# Designing a minibinder for YtkD

The target is YtkD, a nucleoside triphosphatase from Bacillales. Its binding site combines loops, strands and helices, and the binder is a helical protein of 87 residues.

Target sequence: MTEKTFQDFYQNQVYFSTDDHPYGSDPRHVWVITRHKGDWLLTKHRSRGMEFPGGKVEAGETAEQAAVREVYEETGGIVRDIHYIGQYRVEGRKETVIKNVYFADVPEVEKKDNYHETRGPRFVQKLPGRIRGHRGYSFIMKDDVLPLSLAEVARRFPEGSAKMRGS

Starting binder: MSEEIKELVAKYFDSETSEYEQMLLAESIFNLVLDEATSSEEFADKLPEYYQILIAAFDEIATLPPEERPEKAIEFLEAFIAELKNQ

The predicted pose of the binder on its target:
Amino acid sequence: MTEKTFQDFYQNQVYFSTDDHPYGSDPRHVWVITRHKGDWLLTKHRSRGMEFPGGKVEAGETAEQAAVREVYEETGGIVRDIHYIGQYRVEGRKETVIKNVYFADVPEVEKKDNYHETRGPRFVQKLPGRIRGHRGYSFIMKDDVLPLSLAEVARRFPEGSAKMRGS
Amino acid sequence: MSEEIKELVAKYFDSETSEYEQMLLAESIFNLVLDEATSSEEFADKLPEYYQILIAAFDEIATLPPEERPEKAIEFLEAFIAELKNQ
Repeated sequence: MTEKTFQDFYQNQVYFSTDDHPYGSDPRHVWVITRHKGDWLLTKHRSRGMEFPGGKVEAGETAEQAAVREVYEETGGIVRDIHYIGQYRVEGRKETVIKNVYFADVPEVEKKDNYHETRGPRFVQKLPGRIRGHRGYSFIMKDDVLPLSLAEVARRFPEGSAKMRGS
Repeated sequence: MSEEIKELVAKYFDSETSEYEQMLLAESIFNLVLDEATSSEEFADKLPEYYQILIAAFDEIATLPPEERPEKAIEFLEAFIAELKNQ
């Protein structure tokens, strides 16, 4: 896969690839494209908005373990199989952050009493076509990581393809 | 202005907060500011521009003595909310 470069919504330079961990084996963060019975499975962050689940890799866990944990914590989704999609690095002024992107079909979603920093699961049949201008969606959903990741998901897991309006 | 915004501002300027964490905090602050200023989506095309205005102000505030930063940021945000309400 050719490396893709672009700026995220925060104006940081991003380098994205679907190759096997080209930027390093120890990502600081994970992001999980989740699907439940044909719908996209998102969470609503209390102060950021609608987004796919994700977060920081904690001490003592692998990136895969963090991805499974974050899906459960933020949506109640129970991951059976998880698939590496790609990796990206975000170049800030002082630090570079490496993030893994995963895909998971989530067959079960438990209702929980506490979703931590989110308001729990949101099931979305079709993502908005002009998501960049949509106040309801978090900044993480508003750069090319999302369409590039969804294209890879569509290529490898065709029944899970999401449609983006007007991209 | 909500206590949630003030708590996030304090965390943003905390010396232990990484650049990446500041980025996420700034997003949260921005969204809460917009929510206080309007419930409408009428700013959709200007969201990136408004976000950059907030970031530029916080960058300037970060050049002040550390103890002054939270109060100056809150002062800026109050003015910013007032300006957005007049849009």

Nothing here is measured in a laboratory: all structures and binding effects are computational predictions. Each step mutates the parent, meaning the best binder so far. Mutations made together share one outcome, so their individual roles usually remain uncertain.

## N31->S, S40->E, E41->D

Is this trio a predicted upgrade over the parent? No, it's a sideways move, and the parent stays.

On binder helix 2, N31 hydrogen-bonds to the backbone of target S47 and R48, while the shorter serine reaches only S47. Loop residue 40 keeps its bond to target R135 through its backbone, and residue 41 remains peripheral. A new salt bridge from binder D45 to target R130 may offset the lost bond.

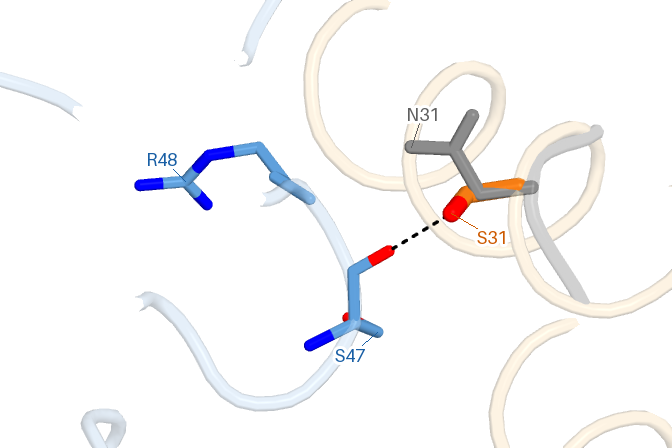
N31->S beside target S47 and R48, with the old side chain gray, the new one orange and target residues blue. Throughout, dashed lines are the polar contacts of just the one model drawn; only those that persist from model to model count as bonds in the text.

## Y20->E, F30->M, L47->F, Y51->H

Quick sanity check on these four: gain, loss, or wash? A large predicted loss, with no reliable placement on the target.

In the parent, Y20 rests against target H29 and V97 and hydrogen-bonds to K99. Binder F30 and Y51 meet target F139, and L47 meets R135. Replacing three aromatic rings at once plausibly removes too much packing surface.

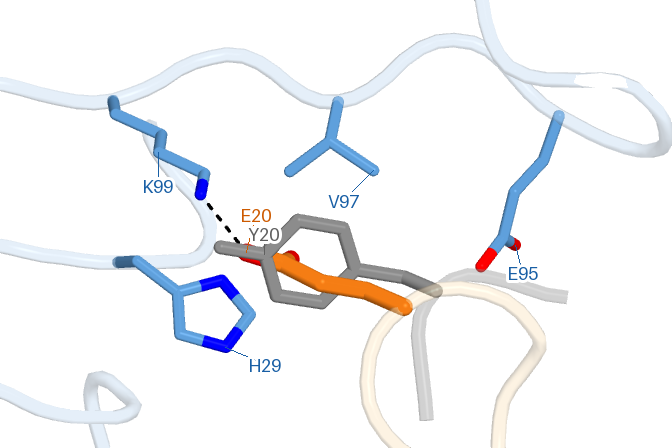
Y20->E with target H29, E95, V97 and K99.

## M23->E, E41->D

Which way does this pair shift predicted affinity? Downward.

Residue 23, on helix 2, still lies against target Y10 and adds a hydrogen bond to target N12. Binder residue 41 only grazes the target either way, so the likelier cost is placing a charge against an aromatic ring.

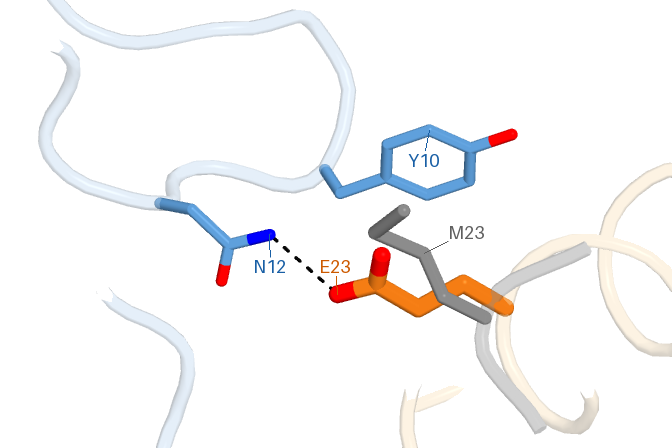
M23->E with target Y10 and N12.

## S18->N, E27->Q

Does this pair upgrade predicted binding? No, it's a steep downgrade, and the binding mode becomes uncertain.

Binder S18 only brushes target E95, but E27 hydrogen-bonds to target Y10 and the backbone of F139 while lying against R48. Glutamine keeps the shape without the charge, suggesting that the carboxylate matters here.

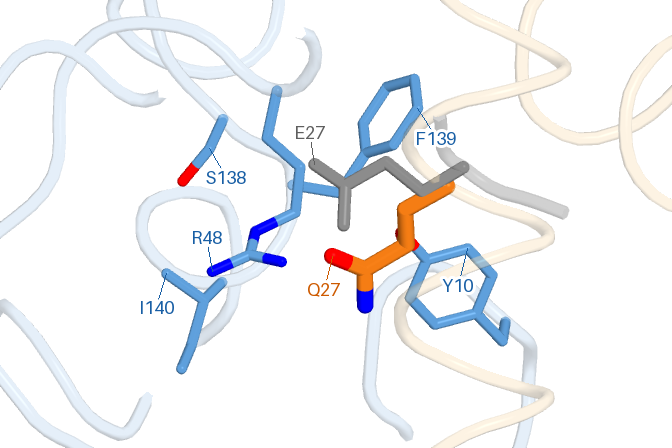
E27->Q with target Y10, R48 and F139.

## Y20->R, L47->F

Gain, loss, or wash for these two? A heavy computed loss, with no dependable pose.

Arginine removes the ring lying on target H29 and V97 and could repel target K99. Phenylalanine might also crowd target R135, where the helix 3 leucine sits. Either could be responsible.

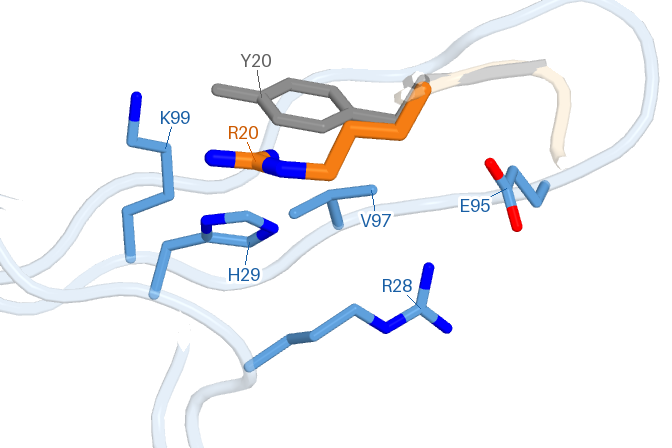
Y20->R laid onto the parent's pose, with target H29, E95, V97 and K99.

## E4->K, E19->K, L34->R

Where do these three send affinity? Likely far downward, and the model cannot settle on a pose.

Binder E4 is marginal, but E19 hydrogen-bonds to the backbone of target R93, K94 and E95. Lysine cannot accept such bonds. Arginine at 34 would also put a positive charge where leucine packs against target R135.

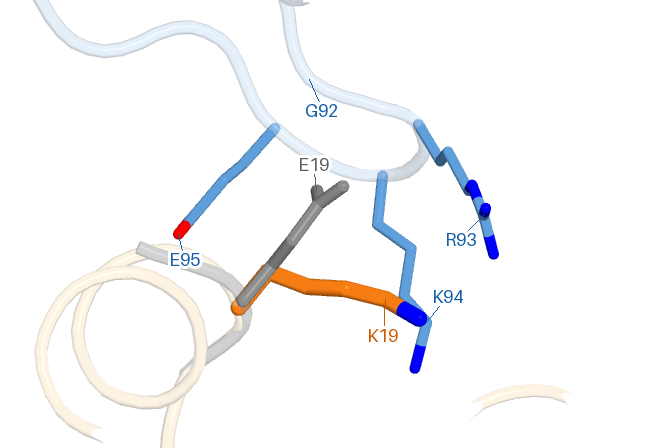
E19->K laid onto the parent's pose, with target G92, R93, K94 and E95.

## M23->N, E41->D, P48->K, Y51->F

Is this set a predicted upgrade? Yes, and all four mutations enter the new parent.

On helix 3, F51 keeps the tyrosine's contacts with target Y10 and F139 and adds F9. A ring without a hydroxyl may suit this aromatic cluster better. Binder N23 still meets target Y10, K48 still meets target F9, and D41 stays peripheral.

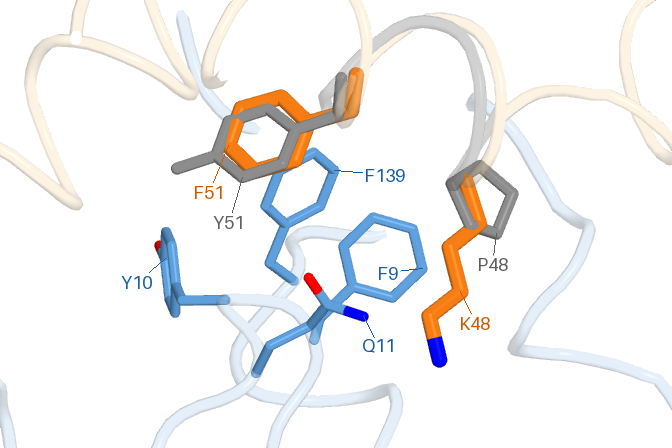
Y51->F and P48->K with target F9, Y10, Q11 and F139.

## L24->Y, S28->N, F51->I

Do these three bring a gain, a loss, or a wash? A large modelled loss, without a trustworthy pose.

The parent's L24 lies against target R48, and its S28 hydrogen-bonds to target S47. Larger side chains may crowd that loop, while isoleucine at 51 gives up the ring that touches three target aromatics.

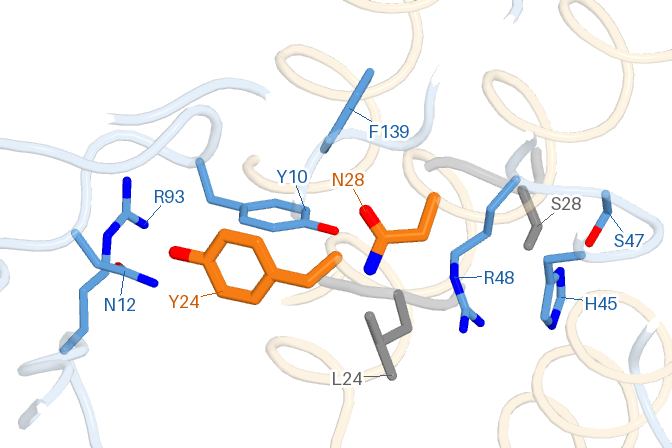
L24->Y and S28->N laid onto the parent's pose, with target S47, R48 and F139.

## E36->S, S39->T

In which direction does this pair move affinity? Likely upward, so both mutations carry forward.

Neither position, at the end of helix 2 and in the following loop, has a steady target contact in the parent. Afterward, T39 just grazes target R135. The contacts do not explain the gain.

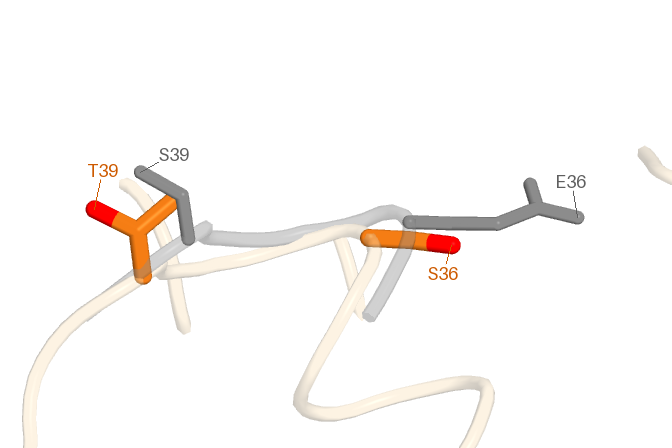
S39->T and E36->S, with no target residue close enough to draw.

## E19->L, A44->Q, K48->N, Q52->L

Are these four a predicted upgrade over the parent? No, they are a major downgrade.

Leucine cannot make E19's side-chain bonds to the target's R93–E95 backbone, and neighboring binder Y20 loses target V97 and K99. On helix 3, Q44 only skims target G133, where alanine packed, and L52 keeps target Q11. Binder N48 gains hydrogen bonds to target F9, Q11 and R132, apparently too little compensation.

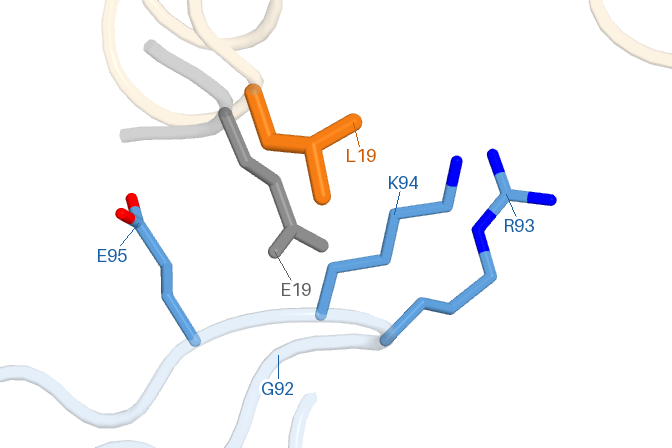
E19->L with target G92, R93, K94 and E95.

## N23->W, F51->V, Q52->H

What about this trio: gain, loss, or wash? A large predicted loss.

Tryptophan extends from target Y10 to N12, V90, G92 and V97, and binder H52 adds a hydrogen bond to target Q11. Valine at 51, however, loses target Y10. The missing ring or the bulk at 23 may outweigh the extra contacts.

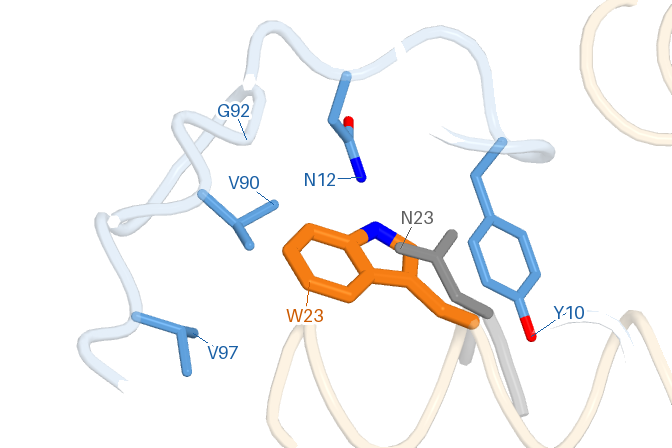
N23->W with target Y10, N12, V90, G92 and V97.

## N31->S, L34->Y

Which way does affinity go with these two? It likely drops sharply.

Serine again loses the bond to target R48's backbone. Tyrosine keeps leucine's contact with target R135, but binder L47 loses its own, suggesting that the larger ring disturbs packing around that arginine.

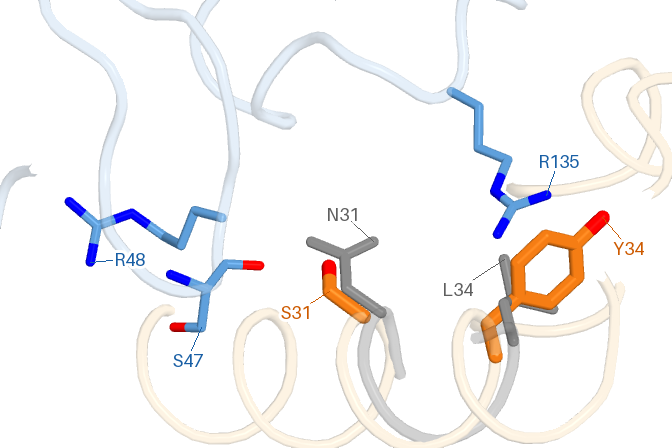
N31->S and L34->Y with target S47, R48 and R135.

## Y20->E, N23->Q, A26->G, D41->E

Does this set upgrade computed binding? No, it's a severe downgrade, with no convincing pose.

Glutamate again removes the ring that meets target H29 and V97. Glycine at 26, a position without steady target contact, could loosen helix 2. The other mutations lengthen side chains near target Y10 and R135.

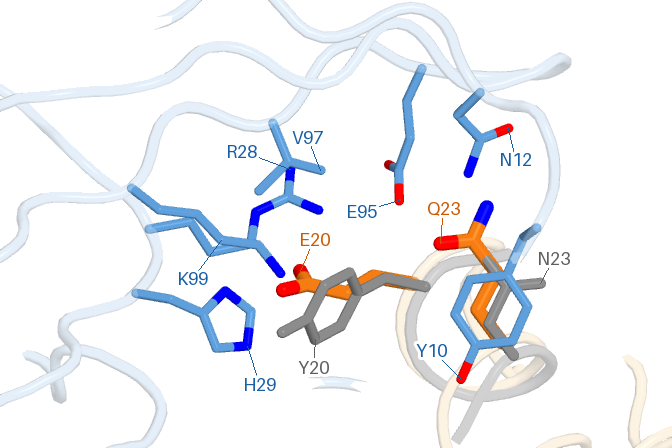
Y20->E and N23->Q with target Y10, H29, V97 and K99.

## E21->D, D35->N, I55->M

Is this trio a gain, a loss, or a wash? A predicted gain, and all three join the parent.

On helix 2, E21 hardly reaches target K56, whereas the shorter D21 forms a salt bridge, a plausible source of the improvement. Binder N35 trades a salt bridge with target R135 for a hydrogen bond. Residue 55 makes no steady target contact before or after.

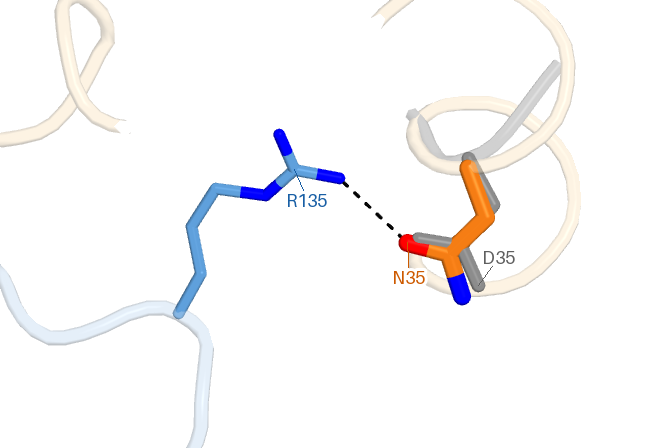
D35->N with target R135.

## N31->S, S40->E

How does this pair shift predicted affinity? Far downward, and the pose is no longer reliable.

The parent's N31 bonds to the backbone of target S47 and R48, and its S40 to target R135. Both mutations were tolerated in the first step, alongside the D41 that this parent also carries. Their effect seems to depend on the rest of the binder, in a way the contacts leave unexplained.

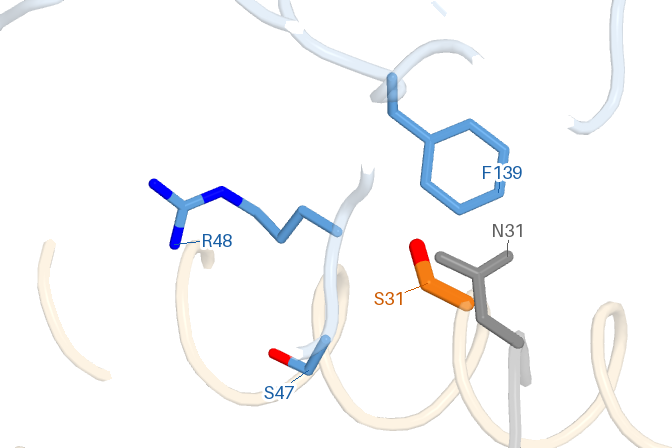
N31->S with target S47, R48 and F139.

## E19->Q, L47->W, D59->K

Are these three a predicted upgrade? No, they're a downgrade.

Glutamine keeps bonds to the backbone of target R93 and K94 but loses the one to E95. On helix 3, lysine at 59 replaces a salt bridge to target R93 with a likely repulsion. Tryptophan shifts residue 47's packing from target G133 toward H134, and binder T38 loses its bond to target R135.

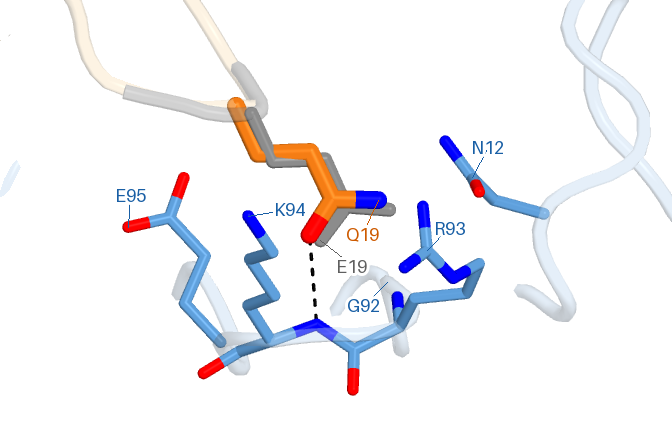
E19->Q with target G92, R93, K94 and E95.

## T38->I, P66->E

Gain, loss, or wash for this pair? A computed loss.

Isoleucine keeps the loop's backbone bond to target R135 and adds packing, while residue 66, on helix 4, has no steady target contact. The interface offers no explanation, though losing the proline might affect the binder's fold.

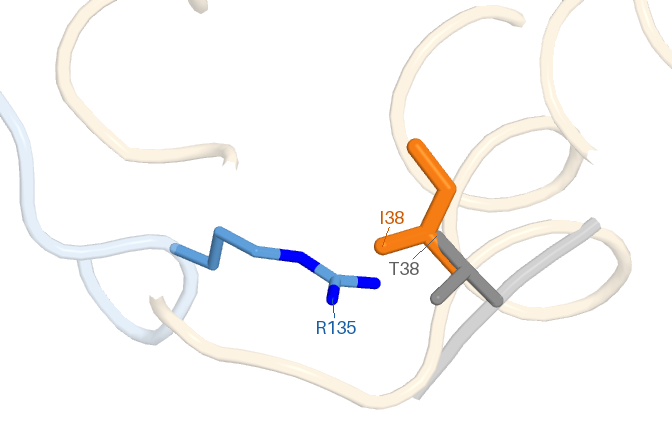
T38->I with target R135.

## N23->F, E27->D, T38->S, Q52->P

Where do these four take affinity? Likely far downward.

The binder shifts. Its F23 gains target F139, but the shorter D27 loses target R48 and the bond to F139's backbone. Binder S38 lets go of target R135, and P52, which may distort helix 3, loses target Q11. Binder F30 and F51 also lose packing on target F139 and F9, respectively.

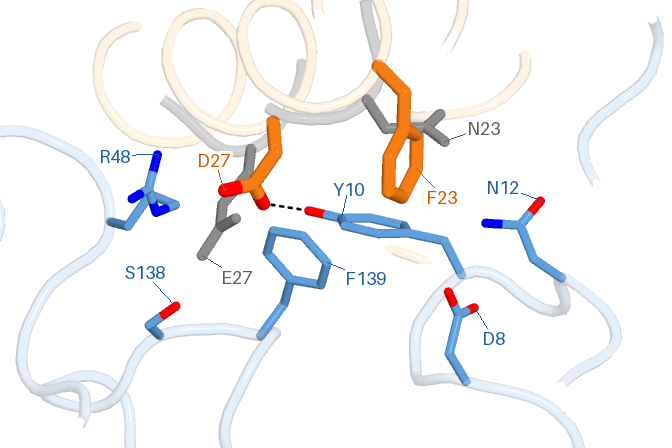
E27->D and N23->F with target Y10, R48 and F139.

## The final design

The best design carries E21->D, M23->N, D35->N, E36->S, S39->T, E41->D, P48->K, Y51->F and I55->M. It is predicted to bind far better than the start, with a confidently modelled interface.

Final binder: MSEEIKELVAKYFDSETSEYDQNLLAESIFNLVLNSATTSDEFADKLKEYFQILMAAFDEIATLPPEERPEKAIEFLEAFIAELKNQ

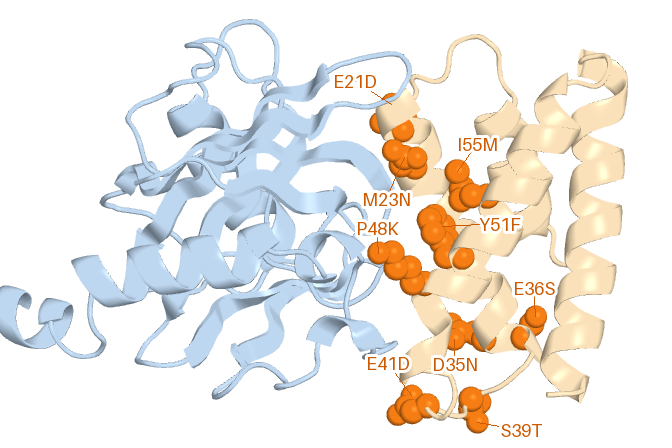
The final complex, with the target pale blue, the binder pale orange and side chains that differ from the start as orange spheres.

## What YtkD wants from a binder

The predictions favor aromatic rings at binder F30, against target F139, and F51, against target F9, Y10 and F139. They also favor Y20 against target H29, V97 and K99, and a small neutral side chain at 23 beside target Y10.

Around these, binder E19 and E27 supply carboxylates that reach the target's backbone, while D21 and D59 pair with target K56 and R93. Binder S28 and N31 hold the target's S47–R48 loop. Target R135 is met by binder N35, L47 and the backbone of residues 38 and 40.

Although tested only in combinations, the changes that the predictions discourage are replacing E19, Y20 or E27, removing the ring at 51, adding bulk at 23, 34 or 47, and placing positive charge near the target's arginines. Extra contacts alone do not ensure stronger predicted binding.